Reading a nanobody interface on a fungal DUF952 protein

A tryptophan in a proline-rich loop is the landmark of this site on the DUF952-domain-containing protein from Agaricomycetes incertae sedis. All structures and binding outcomes here were computed, and none was measured.

Target sequence: MTSLLSVSLRLVARTAHWQSRYSIVPAAKKTLYSKVMATPSVLPNYVYKILPNTSVYQGTPIPVPADWPFPQTEVDAKDGFVHMSTAAQLEGTLNRFFGTDQTVQLLKIDYARLSAFKIVKWEKASDGQLFPHLYATLDGEYVRDLNVVPKESGWGHAVKLLVEQGWIELDE

Starting nanobody: QLQLVESGGGLVQAGGSLRLSCTASGSVDLAGWFRQGPGKEREFVAYIFLKSGSTYYADSVKGRFTISRDNAKNTLYLQMNSLKSEDTAVYYCAALSKSTGYLWVWGKGTRVTVSS

The two are predicted to dock like this:
Amino acid sequence: MTSLLSVSLRLVARTAHWQSRYSIVPAAKKTLYSKVMATPSVLPNYVYKILPNTSVYQGTPIPVPADWPFPQTEVDAKDGFVHMSTAAQLEGTLNRFFGTDQTVQLLKIDYARLSAFKIVKWEKASDGQLFPHLYATLDGEYVRDLNVVPKESGWGHAVKLLVEQGWIELDE
Amino acid sequence: QLQLVESGGGLVQAGGSLRLSCTASGSVDLAGWFRQGPGKEREFVAYIFLKSGSTYYADSVKGRFTISRDNAKNTLYLQMNSLKSEDTAVYYCAALSKSTGYLWVWGKGTRVTVSS
């Protein structure tokens, strides 16, 4: 039981977190340098949370209640934020960190609504991409839909099918 | 620090009943029972929202198991009726709240054995 969860946590924990801040220049030169938070050039309509299909996630009611408390993964708890992905990032994240999983759950999250009420930071991973990180708990109010997704012939095919079906919406 | 203590497990004949208890040391938003049978993955059994009292059940136990609560004792119960050999497992109480950061807190488990 715990070894399956540990494998998923270890894979997700390889997501690099690196400092996006620059040092403040000395005040003696009267130069103020504000820290600029990185953001993607186009903000998405939806971001997605990948959950392992383990017992603690399998009992979520459908449709998801607005007050449903989505449990933190162990990696999210350790890192201090909820790891999320854009539509374009899903296949890569699934292949890199969920390669041994045969099924995952995807949460489709309303980005504009989430970011209006909770802190979402776009932070650079080791591969250079900006990933959305939620510095708060995730409740069902922000979750548009939940899908239980089998890998079957590969994560690339699974994601492609969901895009074709309109469930995964590519960003604008 | 939230702690959970289960009790009520034991040996029972098929068709029989048992009642499991889980006492929490602090406040809880969502609580439930999970179980792990021999050679099986741990599985969801039942949830209860402590504020609303809403309940949710795995299909395998619907109609046979009932989750309930006693807020005065800070205790939740799992009434298990019409027990089958397939219900043999270690049963775990689990709970979460905003104060736990929505990270599940687990009890140590209580063993239920259903003999044929």

Numbering runs sequentially along each chain, without an antibody scheme. At the start, binder L30 and F49 lay against that tryptophan, target W68, and its neighbour P69. Binder Y102 paired backbones with target Q72, while binder F34, W104 and W106 gathered around the target's helical V56. Each round mutated the reference, meaning the best nanobody so far.

Round 1 changed Y to V at position 47, Y to V at position 102 and W to F at position 104, for a large predicted loss. The original rings had reached target W68, F70 and V56, among others. The variant could not be placed reliably, so no single mutation could be blamed.

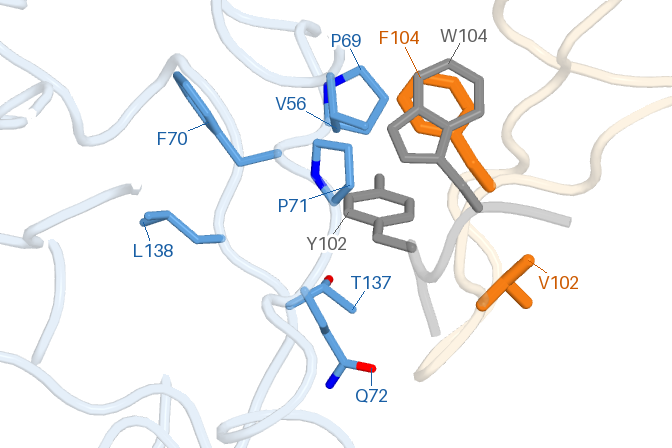
Y to V at 102 and W to F at 104, old side chains gray and new orange, with target V56, P69, P71 and Q72 in blue. Each close-up shows one of several predicted models, with close polar atoms joined by dashes; the text follows the consensus of the predictions, so the two can differ.

Round 2 combined A to M at position 31, F to L at position 49 and L to I at position 96. It was predicted to bind more tightly and became the reference. Binder L49 stayed on target W68 and P69 but left D67, which gained a hydrogen bond from binder S52. Position 96 kept its proline partners and position 31 had no stable contact, leaving the source of the gain unclear.

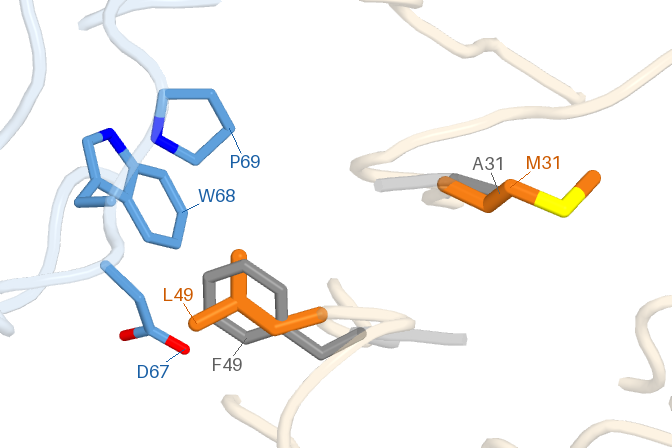
F to L at 49 and A to M at 31, with target D67, W68 and P69.

In round 3, S to G at position 52, S to L at position 99, Y to W at position 102 and L to P at position 103 brought a large predicted loss. No dependable pose emerged. Proline restricts the backbone and may have disturbed the adjacent pairing with target Q72, though the other mutations could equally have contributed.

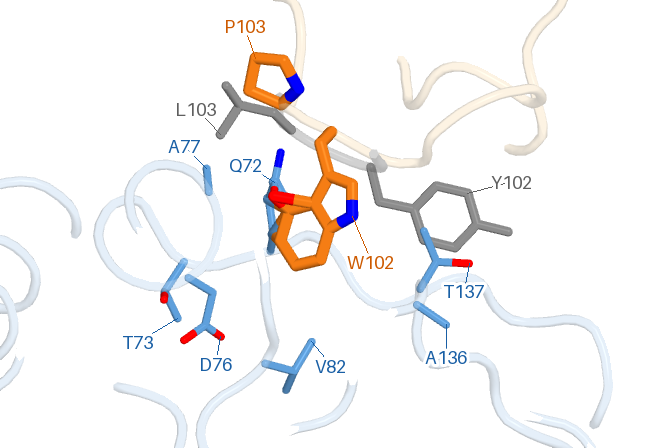
Y to W at 102 and L to P at 103, with target Q72, A77 and T137.

Round 4, Y to K at position 56, was predicted to bind far more weakly. The tyrosine had rested against target P61, P65 and W68, whereas lysine met G59 and hydrogen-bonded to the T60 backbone. A flexible, charged chain was probably a poor substitute for a flat ring among those nonpolar rings.

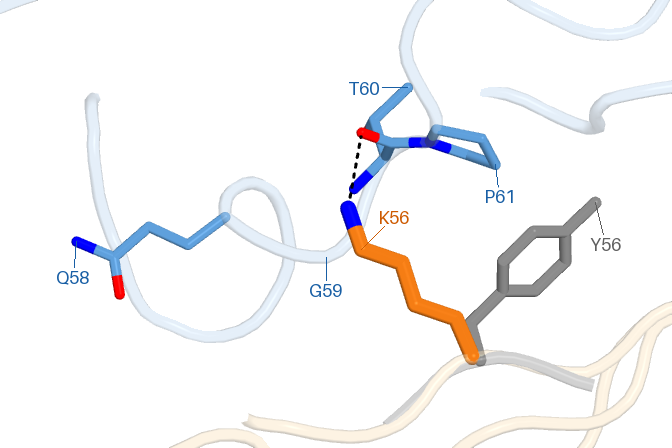
Y to K at 56, with target G59, T60 and P61 and the old binder laid onto the new pose.

Round 5 tried L to V at position 49, and predicted binding hardly moved. Valine still reached target W68 and P69, suggesting that a smaller hydrophobic group sufficed. The reference kept leucine.

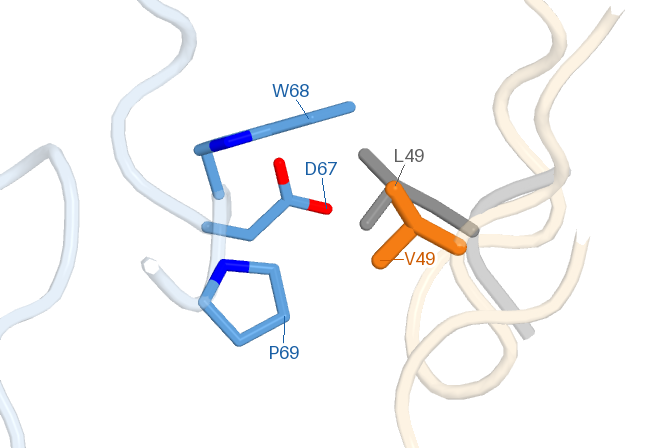
L to V at 49, with target D67, W68 and P69.

S to K at position 54, in round 6, left the prediction about level and was not kept. Neither residue steadily touched the target, although contacts elsewhere shifted.

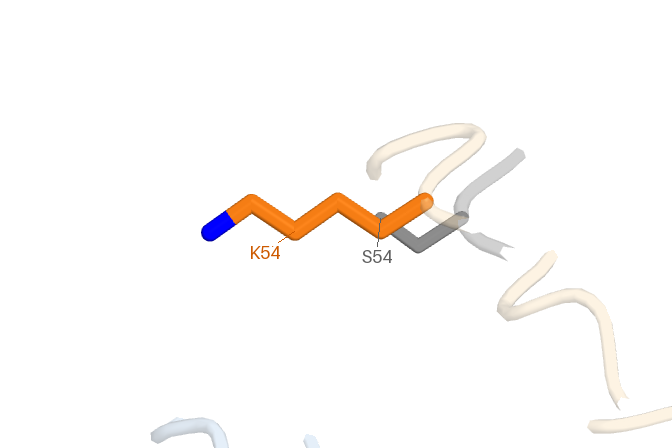
S to K at 54, with no target residue close enough to draw.

Round 7 made Y to A at position 47, with little predicted change. Alanine gave up target G59 and a hydrogen bond to the V56 backbone, and only grazed W68. Those contacts were apparently dispensable, but the reference retained tyrosine.

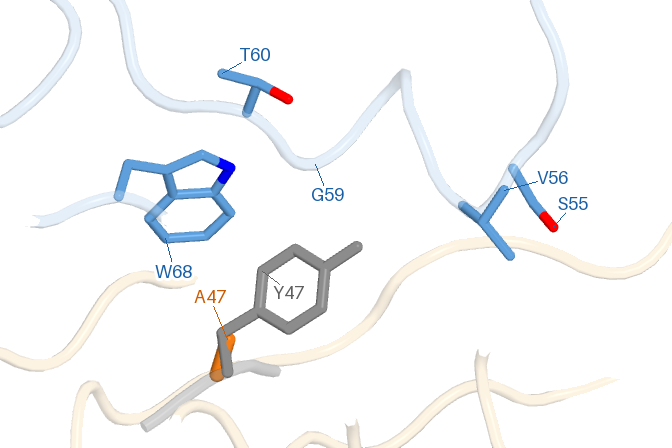
Y to A at 47, with target V56, G59 and W68.

Round 8 introduced L to G at position 30, L to K at position 49 and L to M at position 103. The predicted loss was large. The nanobody adopted a different pose, with its K49 on target L43 and N45. Removing the leucines that covered target W68 and P69 plausibly released the original grip.

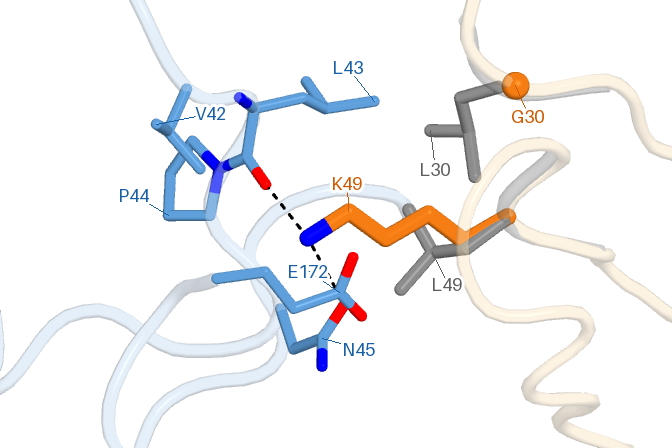
L to K at 49 and L to G at 30, with target L43 and N45 and the old binder laid onto the new pose.

With L to I at position 30, round 9 was predicted to bind much more weakly. Isoleucine held target P69 but lost W68. Binder I96 and Y102 also left P69, and Y102 lost its hydrogen bond to target D139. Branching nearer the backbone seemingly unsettled the whole patch.

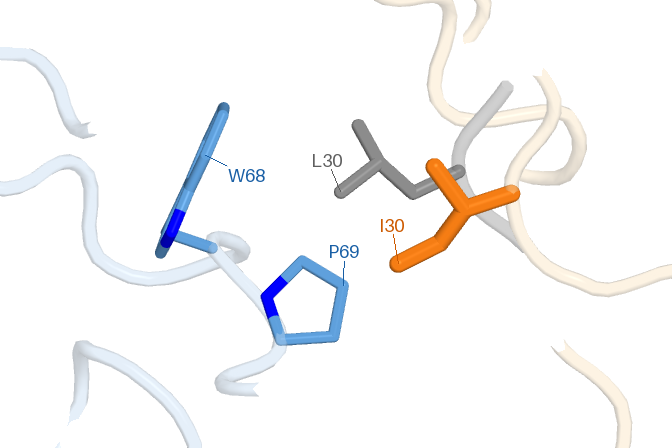
L to I at 30, with target W68 and P69.

Round 10, I to L at position 96, gave a predicted gain, so the starting leucine returned in a new reference. Either isomer touched target P69 and P71, and those contacts did not explain the difference. Leucine's shape may have suited the prolines better. Elsewhere, binder L49 traded target P69 for P65 and D67.

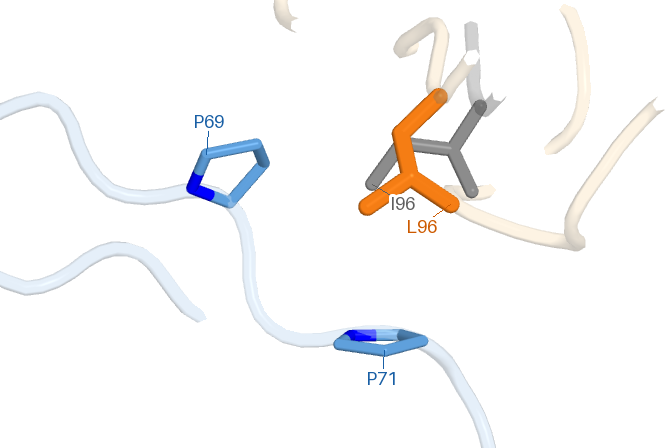
I to L at 96, with target P69 and P71.

Round 11 tested W to F at position 104 alone. Predicted binding was essentially unchanged, and the reference stood. Phenylalanine lost the hydrogen bond to the target V56 backbone but still lay against V56 and P71, suggesting that the packing mattered more.

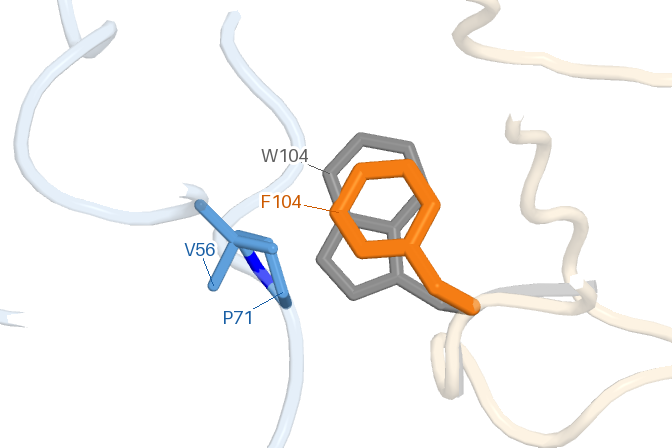
W to F at 104, with target V56 and P71.

In round 12, L to N at position 96, S to A at position 99 and W to Y at position 104 produced a predicted loss. Binder N96 only brushed target P69 and P71, while binder Y104 preserved the ring contacts and position 99 remained unengaged. A polar amide facing prolines was the likeliest cause, though it was not tested alone.

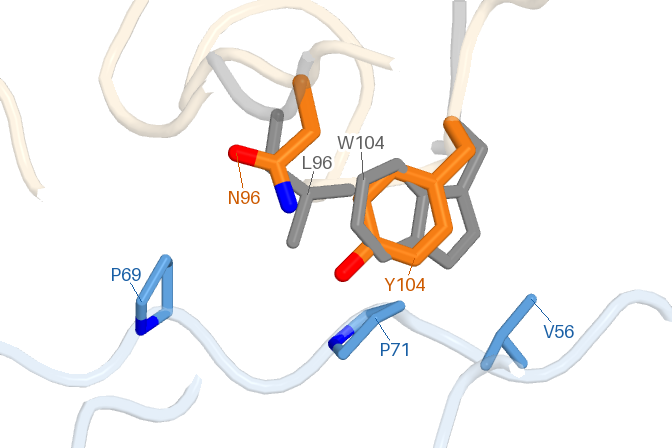
W to Y at 104 and L to N at 96, with target V56, P69 and P71.

Round 13 combined K to R at position 51, Y to Q at position 102, L to N at position 103 and W to G at position 104. Predicted binding was far weaker, with no trustworthy pose. Stripping away the rings that had covered target V56 and P69 through P71 probably removed too much nonpolar surface.

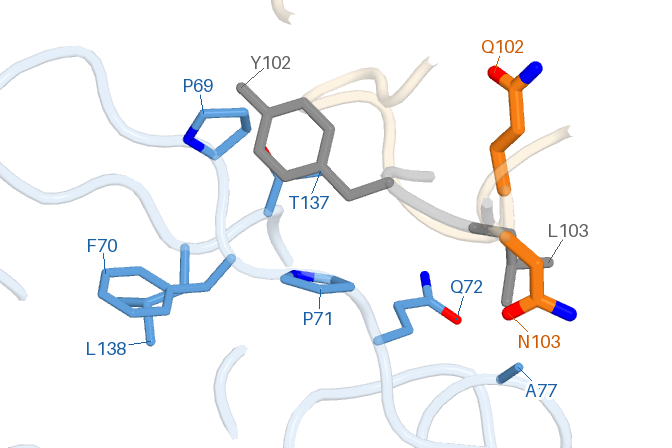
Y to Q at 102 and L to N at 103, laid onto the earlier pose, with target P69, F70, Q72 and A77.

G to L at position 101, in round 14, made no appreciable predicted difference and was not carried forward. The hydrogen bond to target Q72 came from the binder backbone, which either residue could supply.

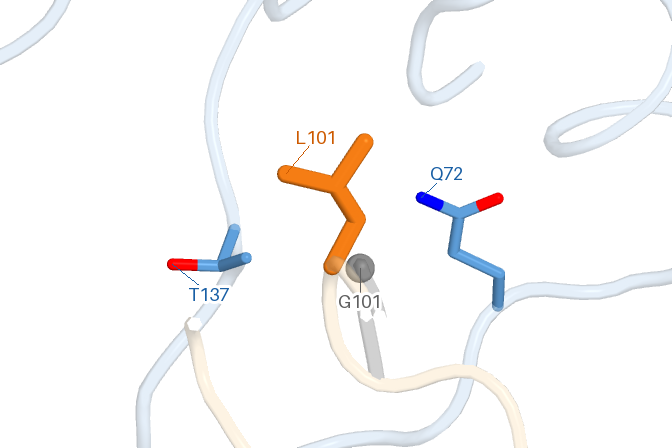
G to L at 101, with target Q72 and T137.

Round 15 brought M to A at position 31, K to S at position 51, L to G at position 103 and W to F at position 104. A predicted gain made it the reference. Binder S51 hydrogen-bonded to target D67, which lysine had only skimmed, while binder S52 let go of it. Glycine gave up target A77, phenylalanine kept V56 and P71, and position 31 still had no stable partner. The serine bond may have helped, but no variant isolated it.

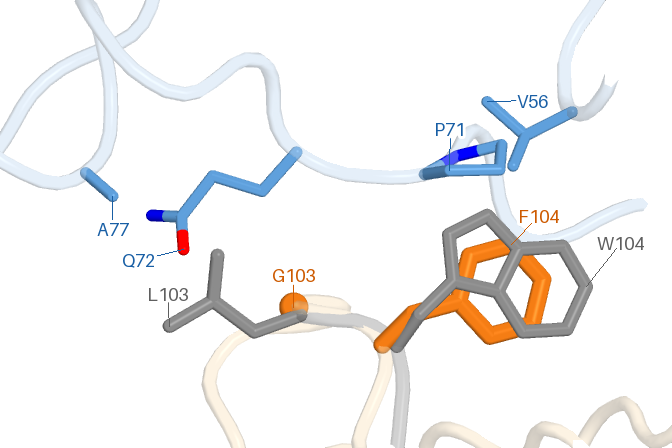
W to F at 104 and L to G at 103, with target V56, P71, Q72 and A77.

The round 15 design was the best overall, with a confidently modelled interface, and was predicted to bind far more tightly than the start. It differed from the start by carrying L49, S51, G103 and F104.

Final nanobody: QLQLVESGGGLVQAGGSLRLSCTASGSVDLAGWFRQGPGKEREFVAYILLSSGSTYYADSVKGRFTISRDNAKNTLYLQMNSLKSEDTAVYYCAALSKSTGYGFVWGKGTRVTVSS

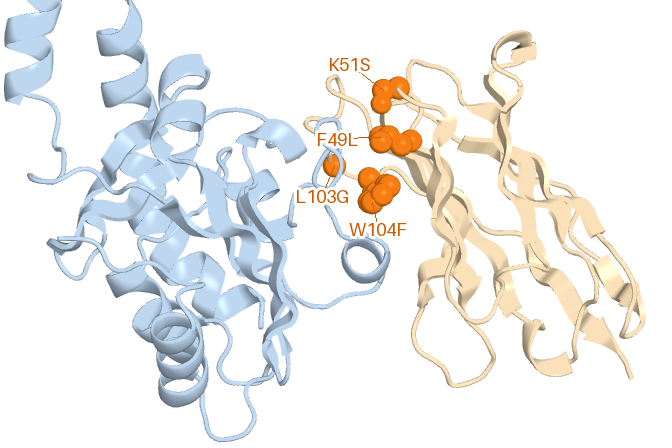
The whole final complex, target pale blue and binder pale orange, with side chains that differ from the start as orange spheres.

The predictions favored well-fitted nonpolar cover for target W68 and the surrounding prolines: leucine over isoleucine at binder positions 30 and 96, tyrosine at 56, and leucine or valine at 49. Either tryptophan or phenylalanine at 104 served against target V56 and P71. The best design also offered serine at 51 to target D67 and kept binder Y102 bonded to target Q72 and D139, although those positions were only changed alongside others. Binder positions 47, 54 and 101 tolerated the single mutations tried. The predictions argued against putting charged or polar residues at 49, 56 or 96, and against replacing binder Y102, with the caveat that only the mutation at 56 was tested on its own.